A nanobody against acylphosphatase

Target sequence: MLLIINRLTYQQKTSTMKRLHIYVSGIVQGVFFRQSTLTKAKEFGIYGWVKNLRDGGVEIVCEGDEESLKKMAIWCKKGPDGAFVSGIDVQWEDFKNEFKKFQINY

Starting nanobody sequence: QVQLVQSGGGLVQAGGSLRLSCAASVRIDSDFIMGWYRQAPGKQRELVADILGDDITAYADSGKGRFTISRDNAKNTVYLQMNRLKPEDTAVYYCHARIFGGEDVSAWGQGTQVTVSS

Here is the predicted structure of the unmutated complex.
Amino acid sequence: MLLIINRLTYQQKTSTMKRLHIYVSGIVQGVFFRQSTLTKAKEFGIYGWVKNLRDGGVEIVCEGDEESLKKMAIWCKKGPDGAFVSGIDVQWEDFKNEFKKFQINY
Amino acid sequence: QVQLVQSGGGLVQAGGSLRLSCAASVRIDSDFIMGWYRQAPGKQRELVADILGDDITAYADSGKGRFTISRDNAKNTVYLQMNRLKPEDTAVYYCHARIFGGEDVSAWGQGTQVTVSS
Repeated sequence: MLLIINRLTYQQKTSTMKRLHIYVSGIVQGVFFRQSTLTKAKEFGIYGWVKNLRDGGVEIVCEGDEESLKKMAIWCKKGPDGAFVSGIDVQWEDFKNEFKKFQINY
Repeated sequence: QVQLVQSGGGLVQAGGSLRLSCAASVRIDSDFIMGWYRQAPGKQRELVADILGDDITAYADSGKGRFTISRDNAKNTVYLQMNRLKPEDTAVYYCHARIFGGEDVSAWGQGTQVTVSS
């Protein structure tokens, strides 16, 4: 019984693997946004990358289960202490299974 | 227990518009994640759009630029405005709500058929 329930739960979780693309604007560079995003990605168990953009914004691409990705987007709207997020753009994309870790890109 | 009642939908020609509504039986606040899913015959149910937290909207590629999700907390209602409809948008559309956090409490609306004729 328990193994059957675990298989059904596992199948449901794998069917919700998604990809999220996030753009954050505001006072979001120089406030440890990228390092905080890395910490949150590890906490949520999602993979991808985060980088600073030339326009002063931050870009995140991440893959994982749908619930964890939603948590990341919610956190990004607030950001770390010291950040001021003036805008956020969130896009669901097709899952590509592209990432094996979460990293900071430069 | 959350109950969701959907309205809207129907038959429309390609290029047309429809607005779907989903009214919740309880007050909707930032603890709820509300979304729209659709299921075409022979396909898996897929996310179309949802609202995360207070006002973060997220869209799947299939309806981006054509669909708009919105939320009216005073009316406990979530809307999906669908513009420039295509035959491939034909599906049963479902509203979904759940409470973010601890125990997973979720509800589905009854489903609304949207049929787009060419």

The site on acylphosphatase combines a helical face (E66, E67, K70, A73, I74 and K77) with a strand (V90, Q91 and W92) and the loop residues Y10 and K13. The starting binder meets the helix with side chains from all three CDRs, while CDR2 and nearby framework residues lie along the strand. Both chains are numbered sequentially, without an antibody numbering scheme. Every structure and binding effect described here is computed, not measured.

The first variant makes two swaps in the binder's CDR2, G53F and Y59V. G53 only grazes target I74, and Y59 forms a backbone-to-backbone hydrogen bond with target W92. The variant ranks worse than the starting design. It has no reliable pose, so its contacts are unknown. Losing glycine's flexibility or tyrosine's ring could each disturb the loop.

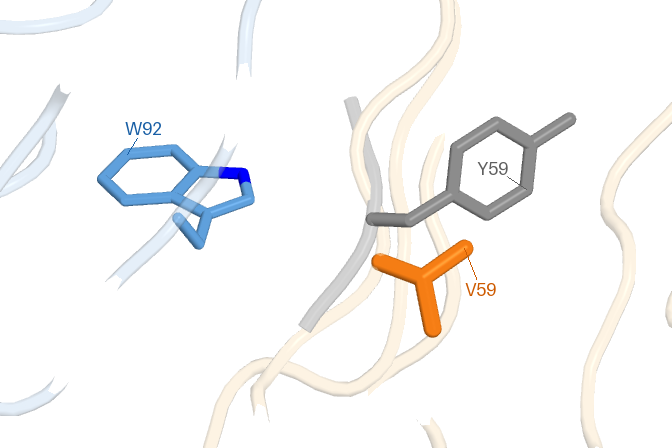
Y59V near target W92, with the old side chain in gray, the new one in orange and target residues in blue. Each close-up shows one of several predicted models, with close polar atoms joined by dashes; the description keeps to bonds found in a majority of the models.

A58V enlarges a CDR2 alanine that rests against target V90 and W92. Computed binding goes down, and no dependable pose emerges. The likely reason is that a branched side chain needs more room than the strand allows.

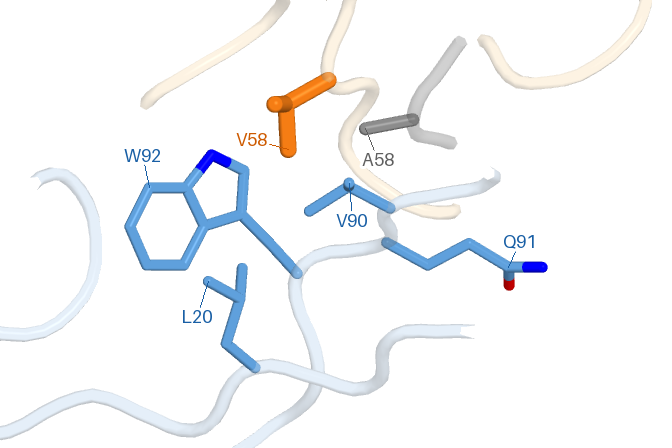
A58V with target L20, V90, Q91 and W92.

D55L and Y59F come together in CDR2. D55 forms a salt bridge with target K77, and Y59 bonds to the backbone of W92. This pair underperforms in silico, and its placement is uncertain. Leucine cannot make the salt bridge and phenylalanine lacks tyrosine's hydroxyl, but the two effects cannot be separated.

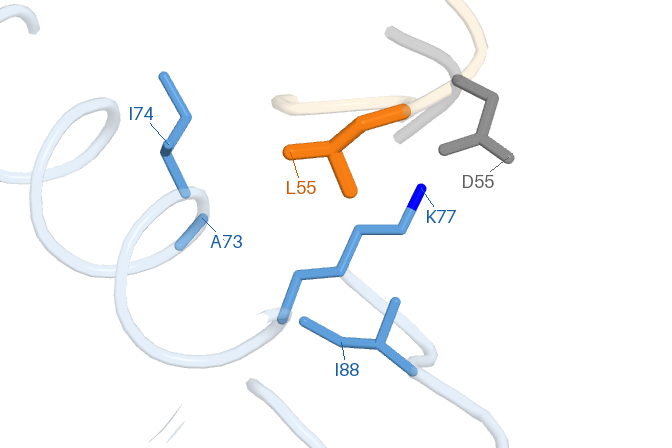
D55L laid onto the earlier pose, with target A73, I74, K77 and I88.

In CDR3, R98Q is paired with F100W. R98 lies against target E67 and K70, forming a salt bridge with the former while sitting close to the positive charge of the latter. F100 contacts target K71 and I74. The swaps are expected to reduce affinity. With no trustworthy pose, the cause stays open, though the larger indole may be hard to fit against the helix.

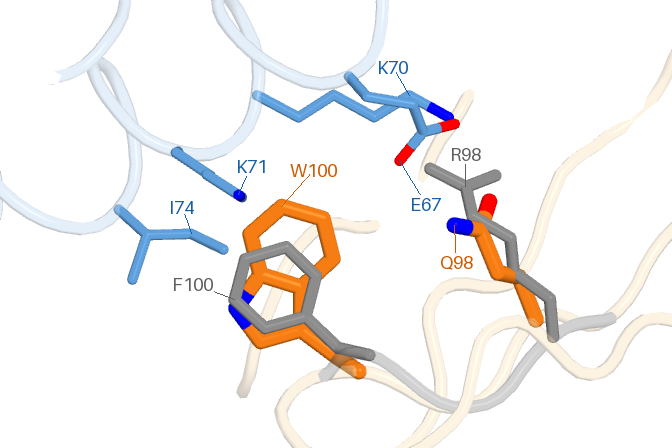
R98Q and F100W laid onto the earlier pose, with target E67, K70, K71 and I74.

I33V trims one carbon from a CDR1 residue that leans on target K70. Computed binding is essentially unchanged, and the starting design remains the best so far. Valine still touches K70, although the pose shifts and binder F100 loses contact with target K71. Either side chain seems able to cover the lysine's hydrocarbon stem.

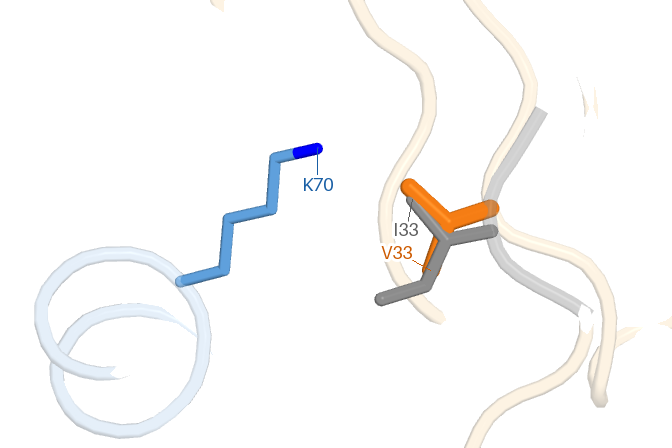
I33V with target K70.

R98Y and F100L again replace the CDR3 arginine that bridges to target E67 and the phenylalanine on K71 and I74. This variant ranks better and becomes the best design so far. In a shifted pose, Y98 hydrogen-bonds to target K70, and L100 packs against E67 and K71. A hydrogen bond in place of a repulsion at K70 may outweigh the lost salt bridge. Glutamine also removed that charge without a gain, so the particular side chains probably matter, and neither swap can take the credit alone.

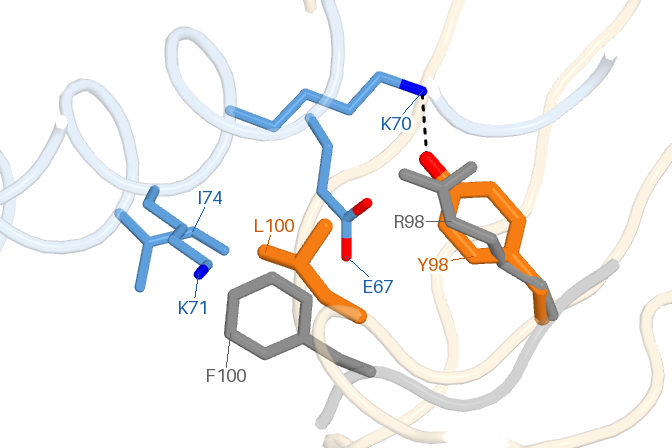
R98Y and F100L with target E67, K70, K71 and I74, the old binder laid onto the new pose.

On this new background, D50Y is combined with L100H. D50, in CDR2, forms a salt bridge with target K70 despite the nearby negative charge of E66, and L100 sits on E67 and K71. Computed binding goes down sharply, leaving no convincing pose. A bulky ring in place of the lysine's charge partner is a plausible cause, as is the more polar histidine.

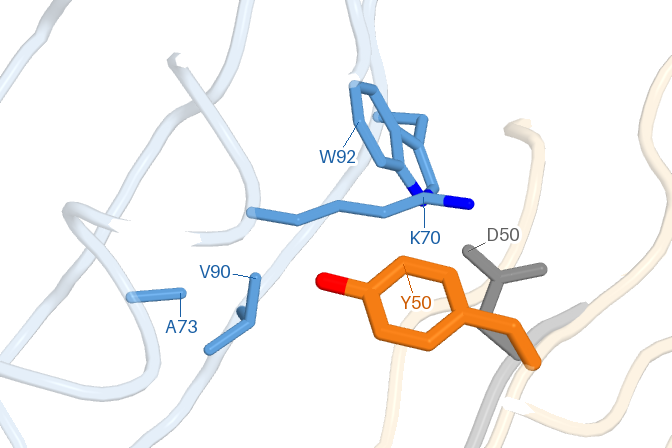
D50Y laid onto the earlier pose, with target K70, A73, V90 and W92.

T57K changes a CDR2 residue that only brushes target V90. It outperforms the best design so far in silico and is carried forward. The lysine has just as little contact with V90, so the contacts do not explain the gain.

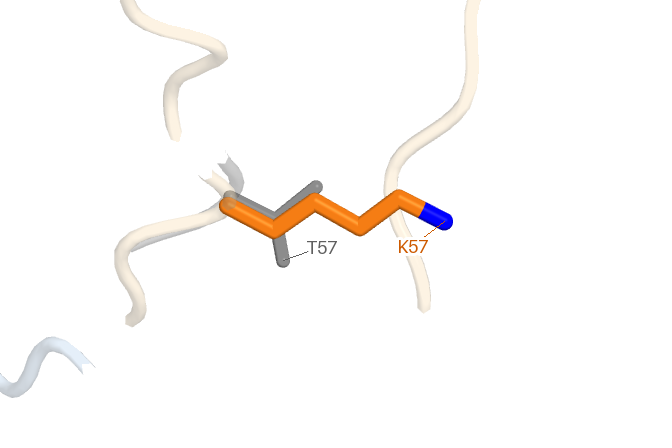
T57K, with no target residue close enough to be drawn.

L52D puts an acid in place of the CDR2 leucine that packs against target K70 and I74. The swap is expected to reduce affinity greatly, and the binder can no longer be placed with confidence. Although K70 is positive, this spot probably presents mostly hydrocarbon, from the lysine's stem and the isoleucine. A carboxylate there would give up water for little return.

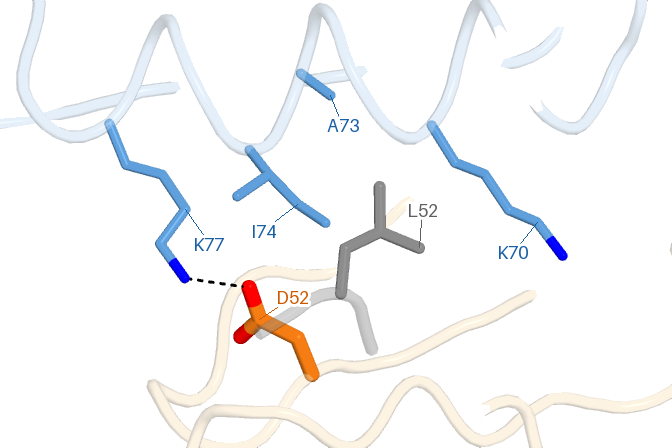
L52D with target K70, A73, I74 and K77.

I56Q and Y59N both alter CDR2. In the best design so far, I56 nestles among target I74, K77, I88 and V90, while Y59 pairs with the backbone of V90 and W92 and also bonds through its backbone to Q91. The variant ranks far worse and yields no reliable pose. An amide is likely a poor match for the largely nonpolar surroundings of I56, and asparagine may support the strand pairing less well than tyrosine.

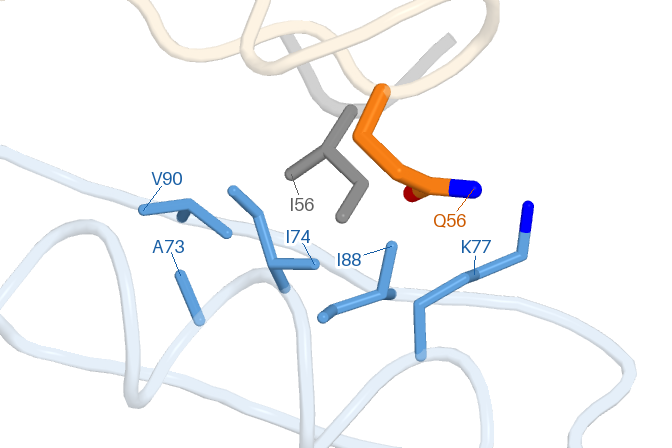
I56Q laid onto the earlier pose, with target A73, I74, K77, I88 and V90.

L52E tries a longer acid where leucine covers target K70 and I74. Computed binding goes down steeply, and the pose is unresolved. The extra methylene does not help, which suggests that the trouble with both acids is their charge on a nonpolar patch.

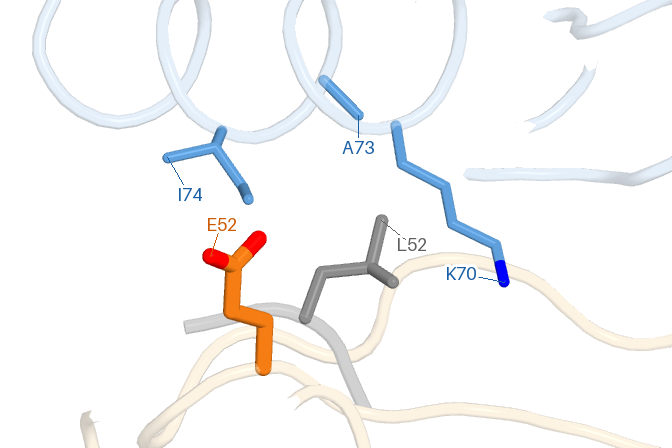
L52E laid onto the earlier pose, with target K70, A73 and I74.

D50S replaces the aspartate that sits near target E66, bridges to K70 and, in the best design so far, also hydrogen-bonds to W92. It underperforms badly in silico, with no settled pose. Serine is small, so crowding is unlikely to be the cause. The carboxylate's links to K70 and W92 appear to be worth much more than relief from the repulsion with E66.

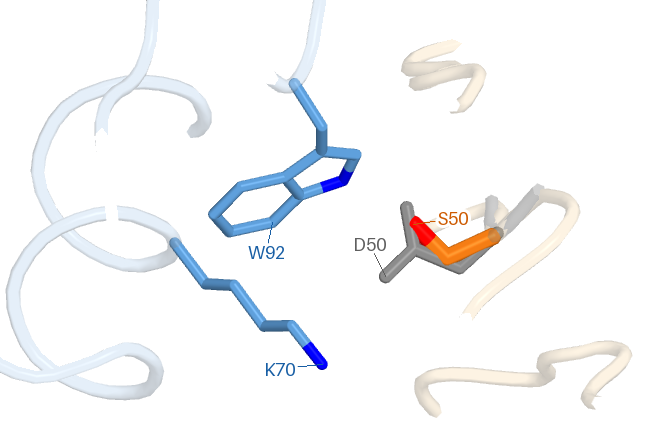
D50S laid onto the earlier pose, with target K70 and W92.

L52E returns alongside L100E, replacing the leucines on target K70 and I74 and on E67 and K71, respectively. The pair ranks far worse, and its contacts cannot be assigned. E100 might be repelled by E67, but L52E already causes a large predicted loss alone, so little is learned about position 100.

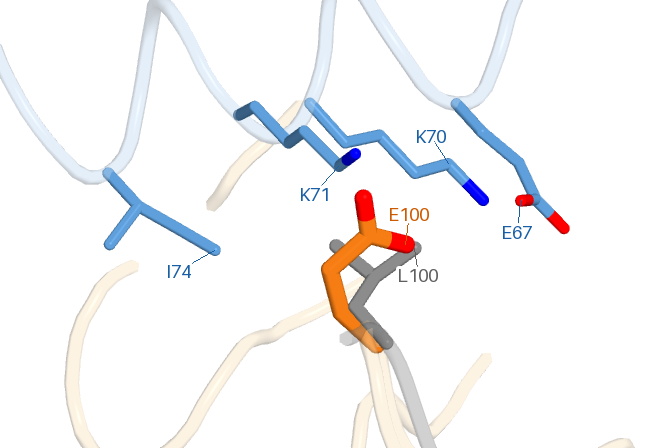
L100E laid onto the earlier pose, with target E67, K70, K71 and I74.

L52R brings a positive charge to the leucine's place on target K70 and I74, while Y59F changes the residue whose backbone runs along V90 to W92. A large reduction in affinity is expected. There is no dependable pose, but an arginine beside K70 could suffer both repulsion and burial of its charge. Y59F may contribute too.

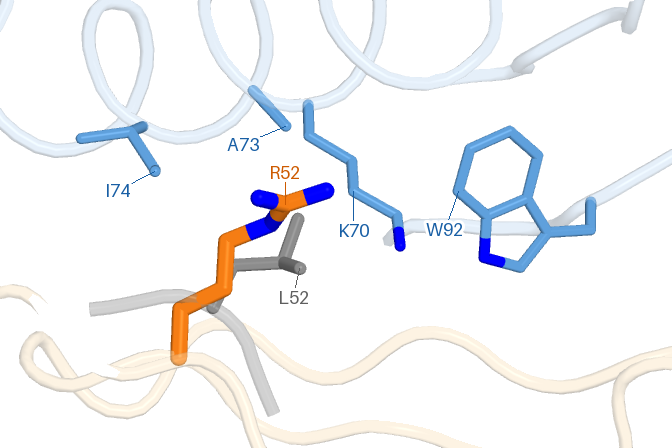
L52R laid onto the earlier pose, with target K70, A73, I74 and W92.

L52F sets an aromatic ring at the same contact with target K70 and I74. Computed binding goes up, and this becomes the best design so far. F52 keeps both contacts and reaches A73 as well. The gain comes despite the loss of a hydrogen bond from binder Y37 to target E66 and of the salt bridge from binder D55 to target K77. Broader nonpolar coverage of the helix is the likely reason, consistent with the poor showing of every charged replacement here.

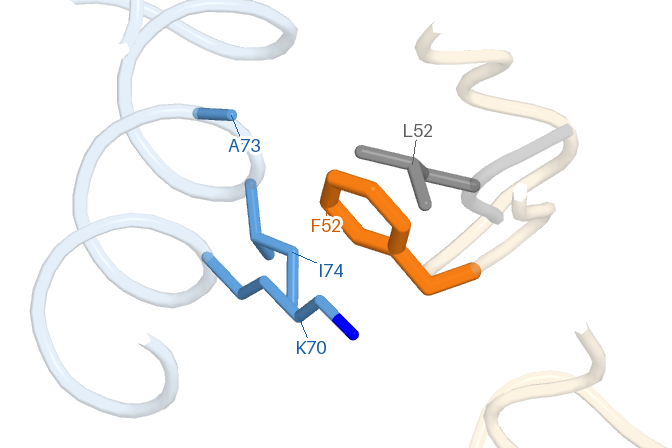
L52F with target K70, A73 and I74.

I33V is now paired with M34V in CDR1. I33 rests on target K70, and M34 makes no lasting contact with the target. The variant ranks better and is carried forward. V33 stays on K70, V34 has no steady contact either, and binder L100 loses its contact with target K71, so the interface offers no clear explanation. I33V alone was neutral, which hints at an indirect effect of M34V, but that comparison was made in a different background.

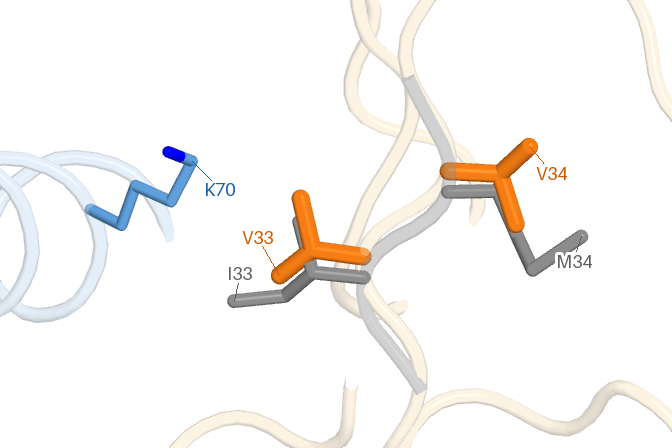
I33V and M34V with target K70.

A58V is tried on this updated design, where the alanine still lies against target V90 and W92. It underperforms by a wide margin in silico. Valine touches Q91 in addition to V90 and W92, but binder Y59 loses its backbone bond to V90, and the backbone of binder D54 loses its bond to target K77. The extra bulk seems to prop CDR2 away from the target, which would also fit the earlier result for this swap.

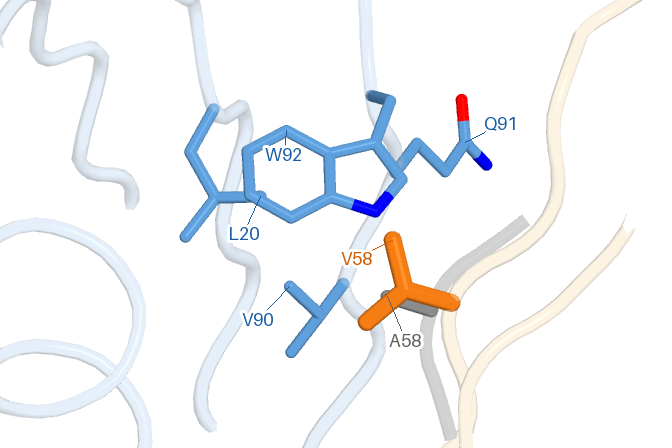
A58V with target L20, V90, Q91 and W92.

The best design overall carries I33V, M34V, L52F, T57K, R98Y and F100L. It ranks far better than the starting design, and its interface is predicted with confidence.

Final nanobody sequence: QVQLVQSGGGLVQAGGSLRLSCAASVRIDSDFVVGWYRQAPGKQRELVADIFGDDIKAYADSGKGRFTISRDNAKNTVYLQMNRLKPEDTAVYYCHAYILGGEDVSAWGQGTQVTVSS

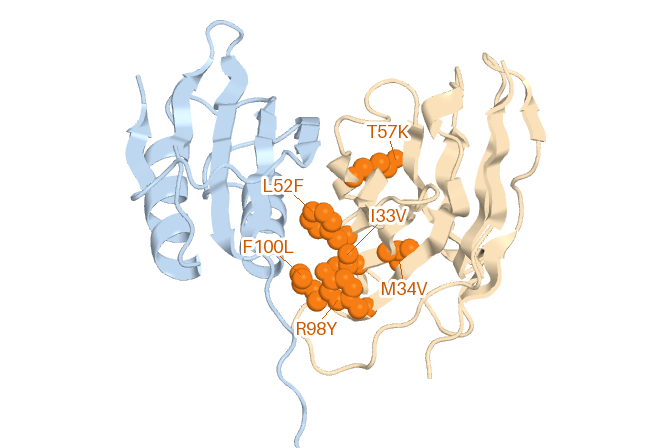
The final complex, with the target in pale blue, the binder in pale orange and the side chains that differ from the start as orange spheres.

The predictions favor a binder that surrounds target K70, meeting its charge with D50 and the hydrogen-bonding Y98, and packing against it with V33, F52 and L100. Binder position 52 calls for a large nonpolar side chain across K70, A73 and I74, with phenylalanine preferred to leucine. I56 extends that cover to target I74 and K77, although it was only ever changed alongside another residue. Along the strand, the favored arrangement is a small alanine at 58, which lets the backbone of Y59 pair with target V90 and W92, while framework L47 contacts W92 and K64 bonds to Q91. Backbone bonds from binder D54 to target K77 and from binder G102 to target Y10 complete the interface. K57 and V34 belong to the favored design without an evident role in contact.

The clearest things to avoid, by these predictions, are charge at binder position 52, loss of the carboxylate at 50 and added bulk at 58. Every variant that replaces Y59 also ranks worse, but always with a second swap, so keeping the tyrosine is prudent rather than shown to be necessary.